# Side-chain changes in a minibinder against a Nocardia cold shock domain-containing protein

Target sequence: MHAEGVRTAQGRIWRWNRKRATGIVMSTTDDQIWFGLDSLRGRNFDDINLGDAVEVEYEFAQQDSHSLRAVRITWIDN

Starting binder sequence: QYSGLSREAKRMIRQREQALFRIARDAYDAFEREVRQNNIKDRQQIRQLRQEYMREPEKYFEDFDQFVDDLERQQQQ

This is the structural model for those sequences.
Amino acid sequence: MHAEGVRTAQGRIWRWNRKRATGIVMSTTDDQIWFGLDSLRGRNFDDINLGDAVEVEYEFAQQDSHSLRAVRITWIDN
Amino acid sequence: QYSGLSREAKRMIRQREQALFRIARDAYDAFEREVRQNNIKDRQQIRQLRQEYMREPEKYFEDFDQFVDDLERQQQQ
Repeated sequence: MHAEGVRTAQGRIWRWNRKRATGIVMSTTDDQIWFGLDSLRGRNFDDINLGDAVEVEYEFAQQDSHSLRAVRITWIDN
Repeated sequence: QYSGLSREAKRMIRQREQALFRIARDAYDAFEREVRQNNIKDRQQIRQLRQEYMREPEKYFEDFDQFVDDLERQQQQ
């Protein structure tokens, strides 16, 4: 993986599909960042709620309607 | 995702999803206004209130996700 392809943003969980383990992080700059199971790093699904504050590591992925894909999501406790 | 759906179905799904994002945005903004107007500082209280405001958008997304799943299953028959 190219190190230059990974960026970091802050945002909130804006969509959460529990059955598919997918969703959207909406960044503070209104970028929509798609995420899947592997970015959750084993987080309990019961601890994922719309509006949760997160830090997201993401990359450009030219696939479907989403060009930004999360690599890792870290919840911000506060 | 949506790989088994026609181009027209994908467009309709995206339009509906965008409408739900606006509903979620409006609910979140209402939550923030209440926190600000009432000077709420307790983190647990804020988290509880946020979940309360976002409950309706979560239900709409849940119904939407079920609708998409059903449509995909239909086309995969």

The target was a cold shock domain-containing protein from Nocardia, or possibly one domain of it. The site combined strand residues, including Arg12, Trp14, Arg15 and Ile24, with loop residues such as Arg20, Leu50, Gly51 and Asp52, so nonpolar surface lay among charged groups.

The 77-residue binder met this site with two helices. Helix 1 set Phe21, Arg25 and Tyr28 around target Trp14, while helix 2 ran from target Asn78 past Leu50 and Arg15 to Arg20.

All structures and effects on binding described here were computed, not measured. Each variant was built on and compared with the reference, meaning the best design up to that point, initially the starting binder.

## Glu17→Asn, Phe21→Tyr and Met54→Tyr

In helix 1, binder Glu17 formed a salt bridge with target Arg15, and Phe21 lay against target Trp14, Arg15, Ile24 and Gln32. In helix 2, Met54 rested on target Leu50. Modelled in complex with the target, the variant appeared a far weaker binder and could not be placed reliably. Lost charge pairing or crowding by the tyrosines may have contributed, but the effects could not be separated.

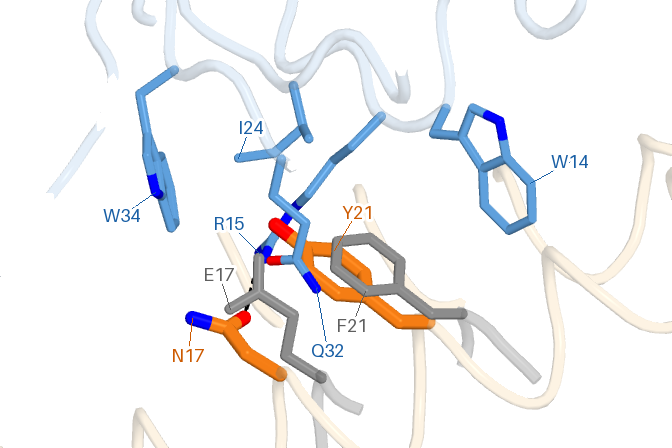
Phe21→Tyr and Glu17→Asn, with old side chains in gray, new ones in orange, and target Trp14, Arg15, Ile24, Gln32 and Trp34 in blue. Each close-up shows one of several predicted models, with close polar atoms joined by dashes; the text follows the consensus of the predictions, so the two can differ.

## Arg25→Ala

Binder Arg25, in helix 1, lay along target Trp14 and paired with target Asp30. Once alanine was introduced, predicted binding became far weaker, with no dependable arrangement of the complex. A methyl group probably lacked the reach, and perhaps the charge, that this position needed.

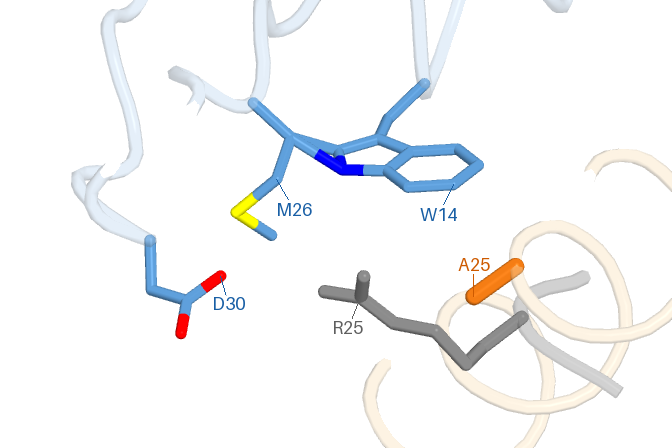
Arg25→Ala beside target Trp14, Met26 and Asp30.

## Asp65→His

Binder Asp65, in helix 2, made a salt bridge with target Arg15 and touched target Asn17. In the histidine variant, the modelled interaction was greatly weakened and its geometry became uncertain. Histidine is larger and mostly neutral, so it was presumably a poor partner for arginine.

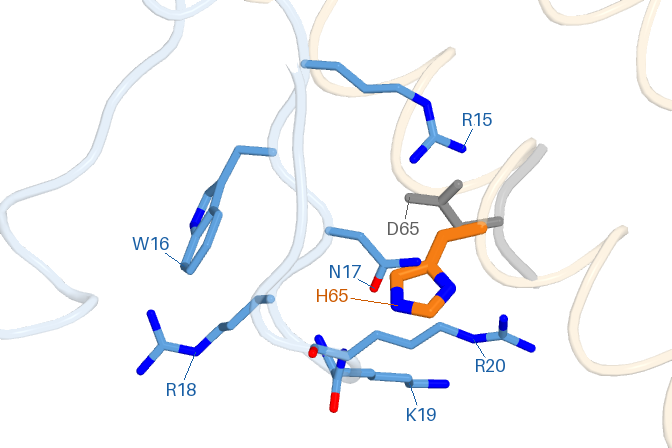
Asp65→His, overlaid on the reference pose, near target Arg15, Asn17 and Arg20.

## Ala24→Leu, Glu58→Gln and Asp65→Tyr

Binder Ala24, in helix 1, grazed target Trp14. In helix 2, Glu58 hydrogen-bonded to the backbone of target Leu50, and Asp65 paired with target Arg15. These changes sharply lowered predicted affinity and left no trustworthy placement. Losing the Asp65 charge was again a plausible cause, although the other changes could have contributed.

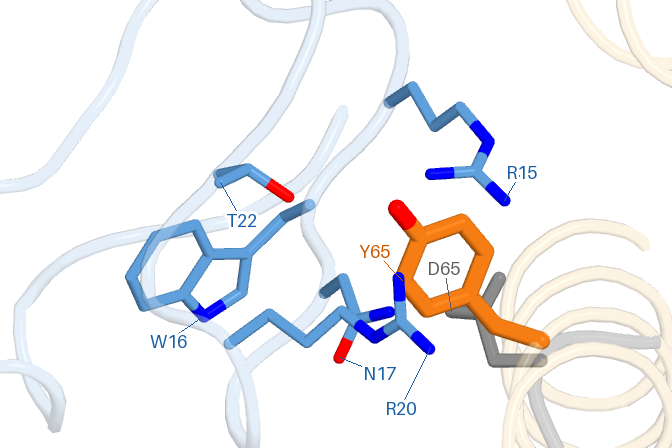
Asp65→Tyr, overlaid on the reference pose, near target Arg15, Asn17 and Arg20.

## Tyr28→Gln

Binder Tyr28, in helix 1, rested against target Arg12 and Trp14 and hydrogen-bonded to that arginine. The modelled glutamine variant seemed a much weaker binder, without a well-defined position on the target. Glutamine can form hydrogen bonds but has no broad ring face, which suggested that the packing mattered.

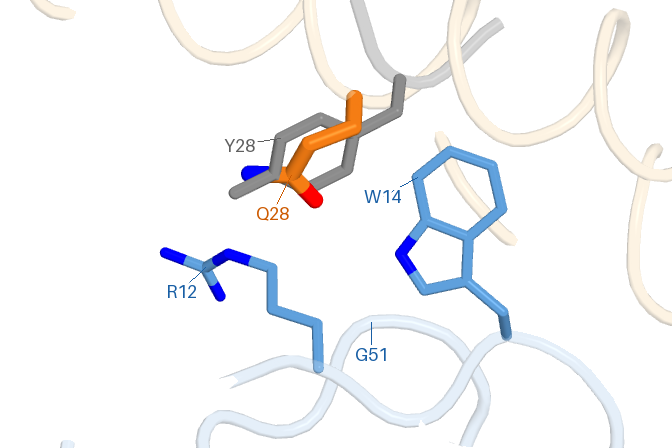
Tyr28→Gln beside target Arg12, Trp14 and Gly51.

## Tyr2→His, Glu17→Pro and Glu58→Asn

Tyr2, in the binder's N-terminal loop, brushed target Arg15 and Arg20. Binder Glu17 paired with target Arg15, and binder Glu58 reached the backbone of target Leu50. With these changes in place, the design became a far weaker binder in the prediction, and its contacts could not be assigned. Proline lacks a backbone amide hydrogen and may have disturbed helix 1, though it was not tested alone.

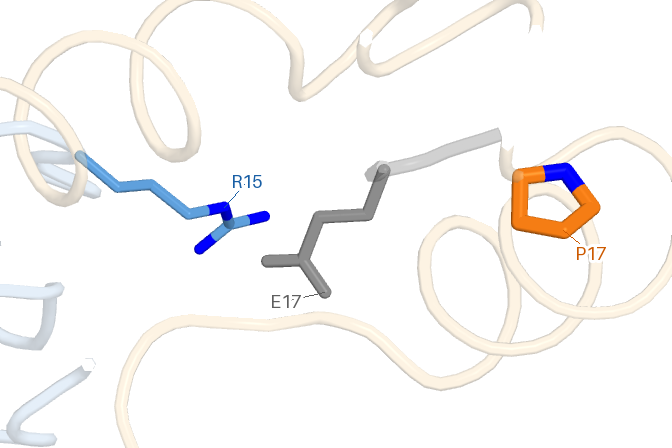
Glu17→Pro, overlaid on the reference pose, beside target Arg15.

## Tyr2→Leu, Arg25→Lys and Tyr28→Glu

Binder Tyr2 lay at the edge of the site, while Arg25 and Tyr28 flanked target Trp14 and engaged target Asp30 and Arg12, respectively. In this variant, the computed interaction was severely weakened, and no convincing complex emerged. Glutamate might have attracted target Arg12, but losing the ring probably cost more, as the glutamine variant had suggested.

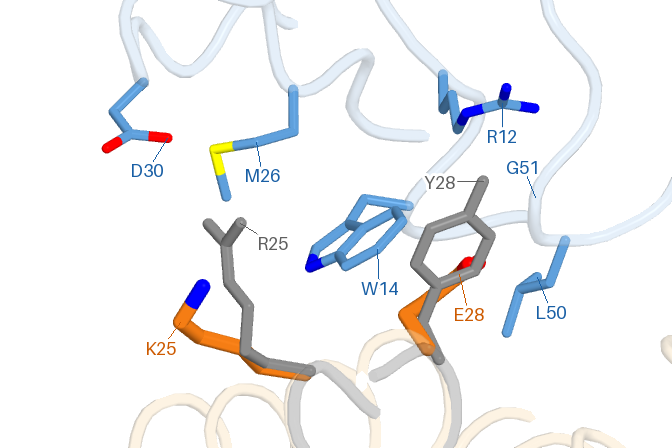
Tyr28→Glu and Arg25→Lys, overlaid on the reference pose, near target Arg12, Trp14 and Asp30.

## Arg43→Lys, Glu58→Asn and Phe64→Tyr

Along binder helix 2, Arg43 hydrogen-bonded to target Asn78, Glu58 contacted target Leu50, and Phe64 leaned on target Arg15. The combination greatly reduced predicted affinity and left the binding mode unresolved. Shortening residue 58 or adding a hydroxyl at 64 could have spoiled the fit, but no contacts were available to identify the cause.

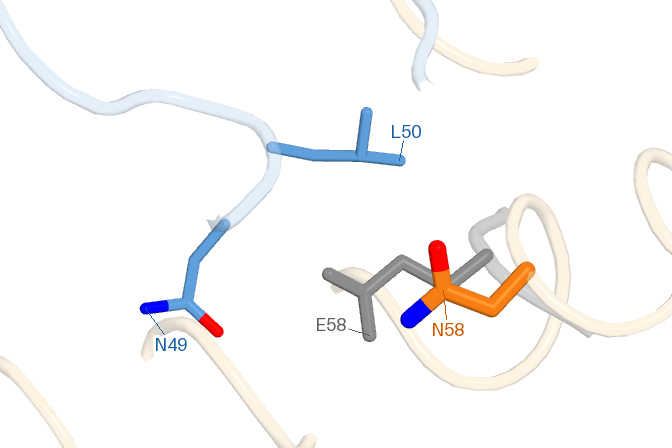
Glu58→Asn beside target Asn49 and Leu50.

## Tyr28→Phe

This change removed the hydroxyl from binder Tyr28, which hydrogen-bonded to target Arg12 and lay against both it and target Trp14. In the modelled complex, the variant appeared a stronger binder, and it became the reference. Phe28 kept the ring contacts and also met target Gly51. The hydrogen bond was evidently dispensable, and a less polar ring may have settled better onto this patch.

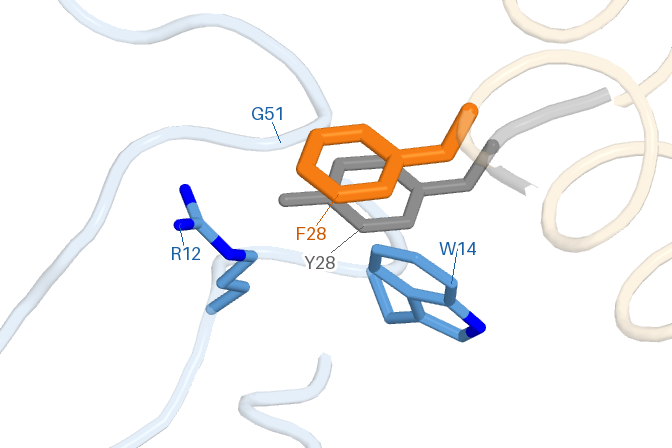
Tyr28→Phe beside target Arg12, Trp14 and Gly51.

## Gln1→Leu, Phe28→Ala and Phe61→Leu

Binder Gln1 made a backbone hydrogen bond with target Asp64. Binder Phe28 covered target Arg12, Trp14 and Gly51, and Phe61 in helix 2 touched target Arg15. Once all three were replaced, predicted binding became much weaker, with no reliable docking. Removal of the ring at 28 was a likely contributor, given the earlier results there.

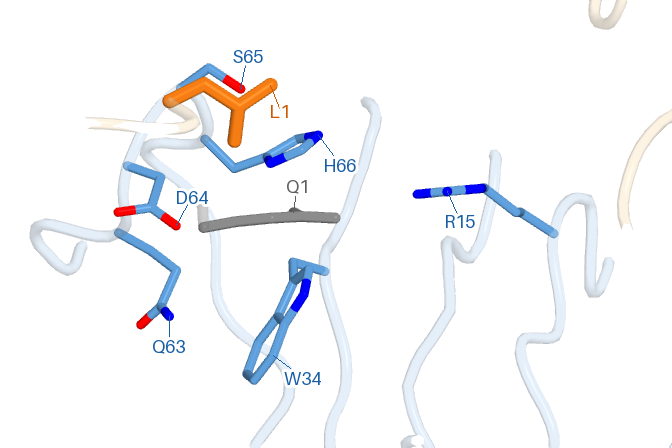
Gln1→Leu, overlaid on the reference pose, near target Trp34, Gln63 and Asp64.

## Arg47→Leu, Arg50→Ile and Pro57→Ile

In binder helix 2, Arg47 skimmed target Asp77 and Asn78, and Pro57 just reached target Leu50. Binder Arg50 lay on target Gly51 and paired with target Asp52, close to the like charge of target Arg12. In this more hydrophobic variant, the predicted interaction was greatly weakened and the binder's position was uncertain. Removing positive charges from beside the target's aspartates may explain the loss.

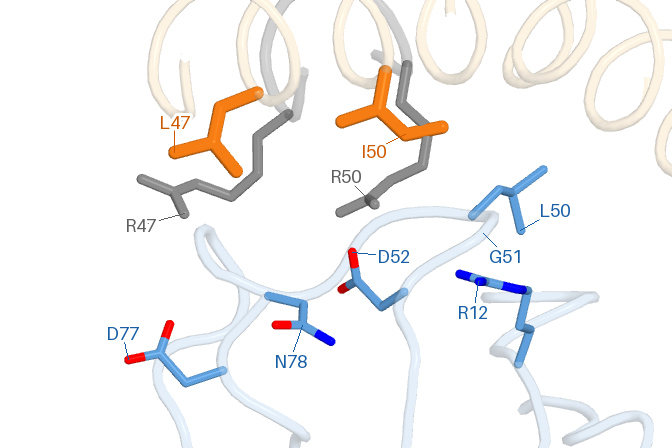
Arg50→Ile and Arg47→Leu, overlaid on the reference pose, near target Arg12, Asp52 and Asp77.

## Tyr2→Gln

In the reference, binder Tyr2 made only glancing contact with target Arg15. Changing it to glutamine weakened predicted affinity. Gln2 had no lasting contact with the target. Elsewhere, binder Arg25 and Phe64 lost their packing against target Trp14 and Arg15, respectively, and binder Asp65 lost a hydrogen bond to target Asn17. The tyrosine may therefore have supported the interface indirectly.

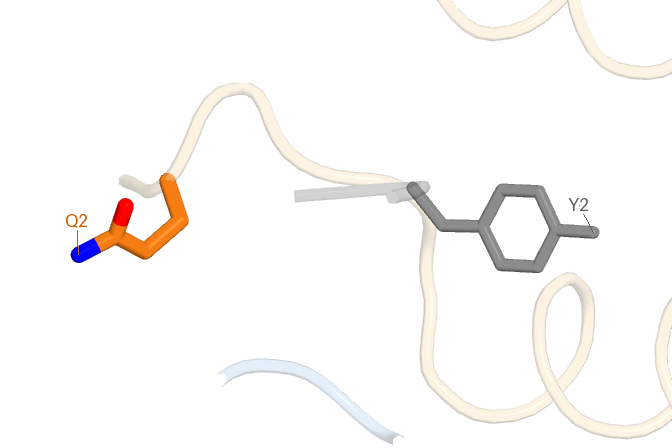
Tyr2→Gln, with the reference binder overlaid on the variant's pose and no target residue near enough to draw.

## Phe28→Val

The ring of binder Phe28 spanned target Arg12, Trp14 and Gly51. Modelled with the target, the valine variant seemed a far weaker binder and found no credible placement. Hydrophobicity alone was apparently insufficient: valine is short, lacks a flat face and is less favorable in helices.

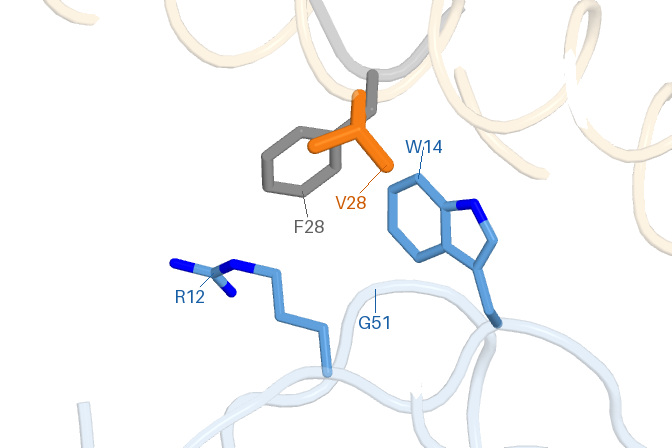
Phe28→Val, overlaid on the reference pose, beside target Arg12, Trp14 and Gly51.

## Gln1→Tyr, Arg43→Gly and Gln51→Ile

Binder Gln1 had its backbone hydrogen bond with target Asp64. In helix 2, Arg43 paired with target Asp77 and touched target Asn78, while Gln51 rested on target Asn49. With these changes introduced, predicted binding was neither clearly tighter nor weaker, and the reference was retained. Tyr1 brushed target Arg20, Gly43 made no persistent contact, and Ile51 still met target Asn49. The Arg43 salt bridge seemed expendable, unless the other changes compensated for it.

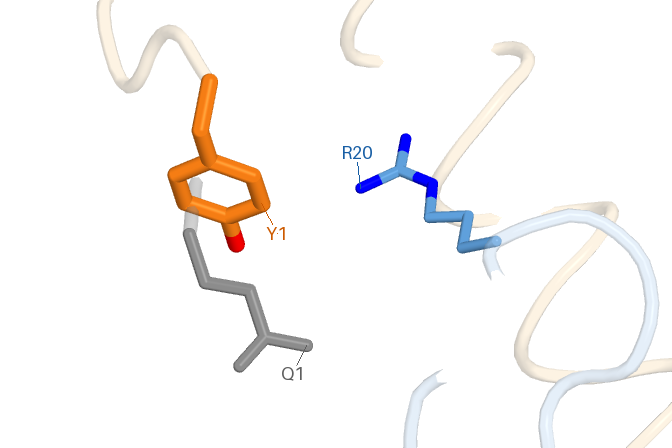
Gln1→Tyr near target Arg20, with the reference binder overlaid on the variant's pose.

## Tyr2→Glu, Arg14→Thr and Arg25→Trp

Binder Tyr2 grazed target Arg15, Arg14 in helix 1 had no consistent target partner, and binder Arg25 engaged target Trp14 and Asp30. In this variant, the computed interaction was much weaker, and the structure was too uncertain to interpret. Positions 2 and 25 had each been sensitive alone, so either could have been responsible.

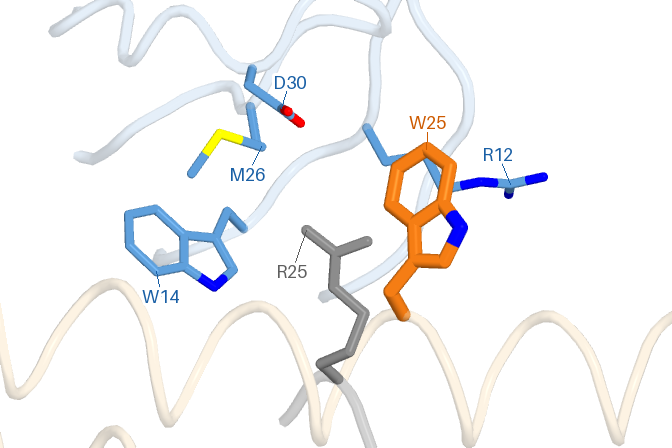
Arg25→Trp beside target Arg12, Trp14, Met26 and Asp30.

## Gln51→Arg

Binder Gln51 sat against target Asn49. The change to arginine improved predicted affinity and joined Phe28 in the reference. Arg51 touched that asparagine only lightly, so the direct contacts did not explain the gain.

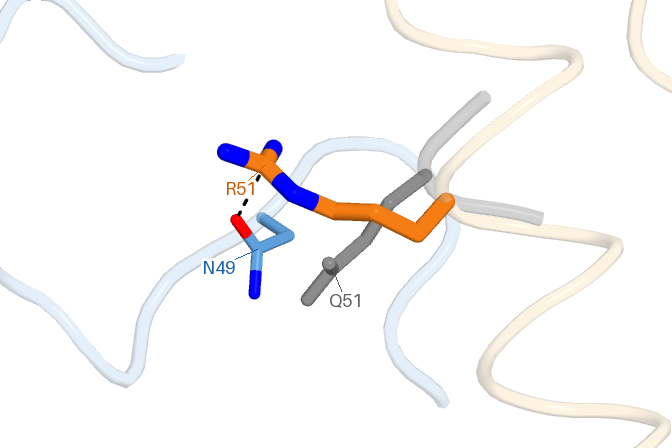
Gln51→Arg beside target Asn49.

## Ala24→Val, Arg25→Lys and Phe61→Gln

Binder Ala24 just reached target Trp14, binder Arg25 lay against the same ring, and binder Phe61 covered target Arg15 and Leu50. The modelled variant appeared a stronger binder, and all three changes were carried forward.

Val24 now pressed against target Trp14 as Lys25 eased away. Gln61 kept the packing of its predecessor and hydrogen-bonded to target Arg15 and the backbone of target Trp14 and Trp16. Binder Phe21 gained contact with target Met26 and Gln32, while binder Glu58 lost its hydrogen bond to target Leu50. Better coverage of the tryptophan or the new polar contacts could have helped, but this variant could not distinguish them.

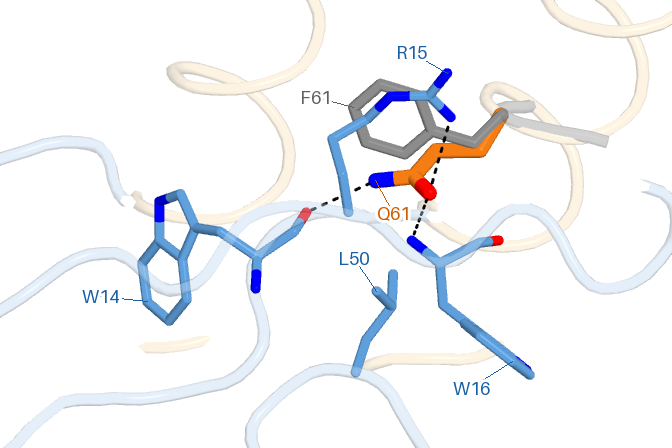
Phe61→Gln beside target Trp14, Arg15, Trp16 and Leu50.

## Arg50→Thr

Binder Arg50 paired with target Asp52 and hydrogen-bonded to the backbone of target Gly51, while lying near target Arg12. Once threonine was introduced, predicted binding became far weaker. Thr50 retained only the packing against target Gly51. Binder Arg43 and Arg47 lost their salt bridges to target Asp77, and binder Phe21 left target Met26, although binder Lys25 gained packing on target Trp14. Arg50 probably anchored this part of helix 2, a benefit outweighing any repulsion from the neighboring positive charge.

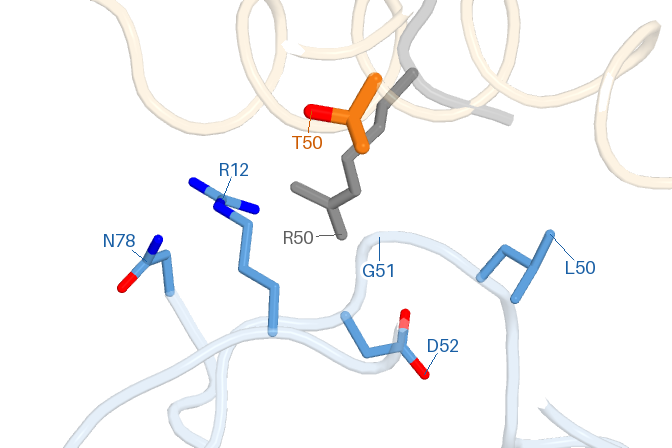
Arg50→Thr beside target Arg12, Gly51 and Asp52.

## Gln61→Phe

Binder Gln61 hydrogen-bonded to target Trp14, Arg15 and Trp16 and touched target Leu50. Restoring phenylalanine left predicted affinity about as it was, so the reference kept glutamine. Phe61 rested only on target Arg15, and binder Arg43 lost its salt bridge to target Asp77. The glutamine's hydrogen bonds thus seemed to offer little net advantage over a ring. The earlier gain more likely came from Val24, Lys25 or the two together.

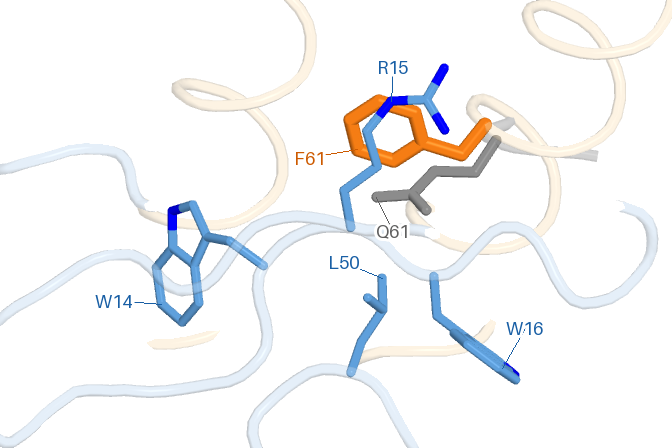
Gln61→Phe beside target Trp14, Arg15, Trp16 and Leu50.

## The design with Ala24→Val, Arg25→Lys, Tyr28→Phe, Gln51→Arg and Phe61→Gln

The best design carried these five changes. It was predicted to bind far better than the starting binder, and its interface was modelled with confidence.

Final binder sequence: QYSGLSREAKRMIRQREQALFRIVKDAFDAFEREVRQNNIKDRQQIRQLRREYMREPEKYQEDFDQFVDDLERQQQQ

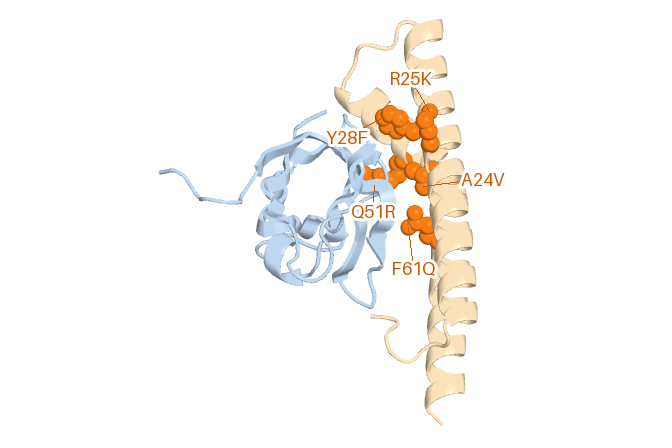
The final complex, with the target in pale blue, the binder in pale orange and side chains that differ from the start as orange spheres.

## What the target wants from a binder

The predictions favored nonpolar coverage of target Trp14 by binder Phe21, Val24 and Phe28. The evidence was clearest at position 28, which called for an aromatic ring: phenylalanine surpassed tyrosine, while glutamine and valine fared far worse. Position 25 suited a long, positive side chain, either arginine or, alongside Val24, lysine.

Around this patch, the predictions favored complementary charges, particularly binder Arg50 facing target Asp52 and binder Asp65 facing target Arg15. The final model also paired binder Glu17 with target Arg15, binder Asp69 and Glu72 with target Arg20, and binder Arg43 and Arg47 with target Asp77, while binder Met54 and Glu58 covered target Leu50. None of these additional residues was changed alone. Tyrosine at binder position 2 and arginine at 51 were each preferred to glutamine, whereas position 61 accepted glutamine or phenylalanine.

The changes to avoid, on this computed evidence, were removing the ring at 28, cutting residue 25 back to alanine, and giving up the charge at 50 or 65.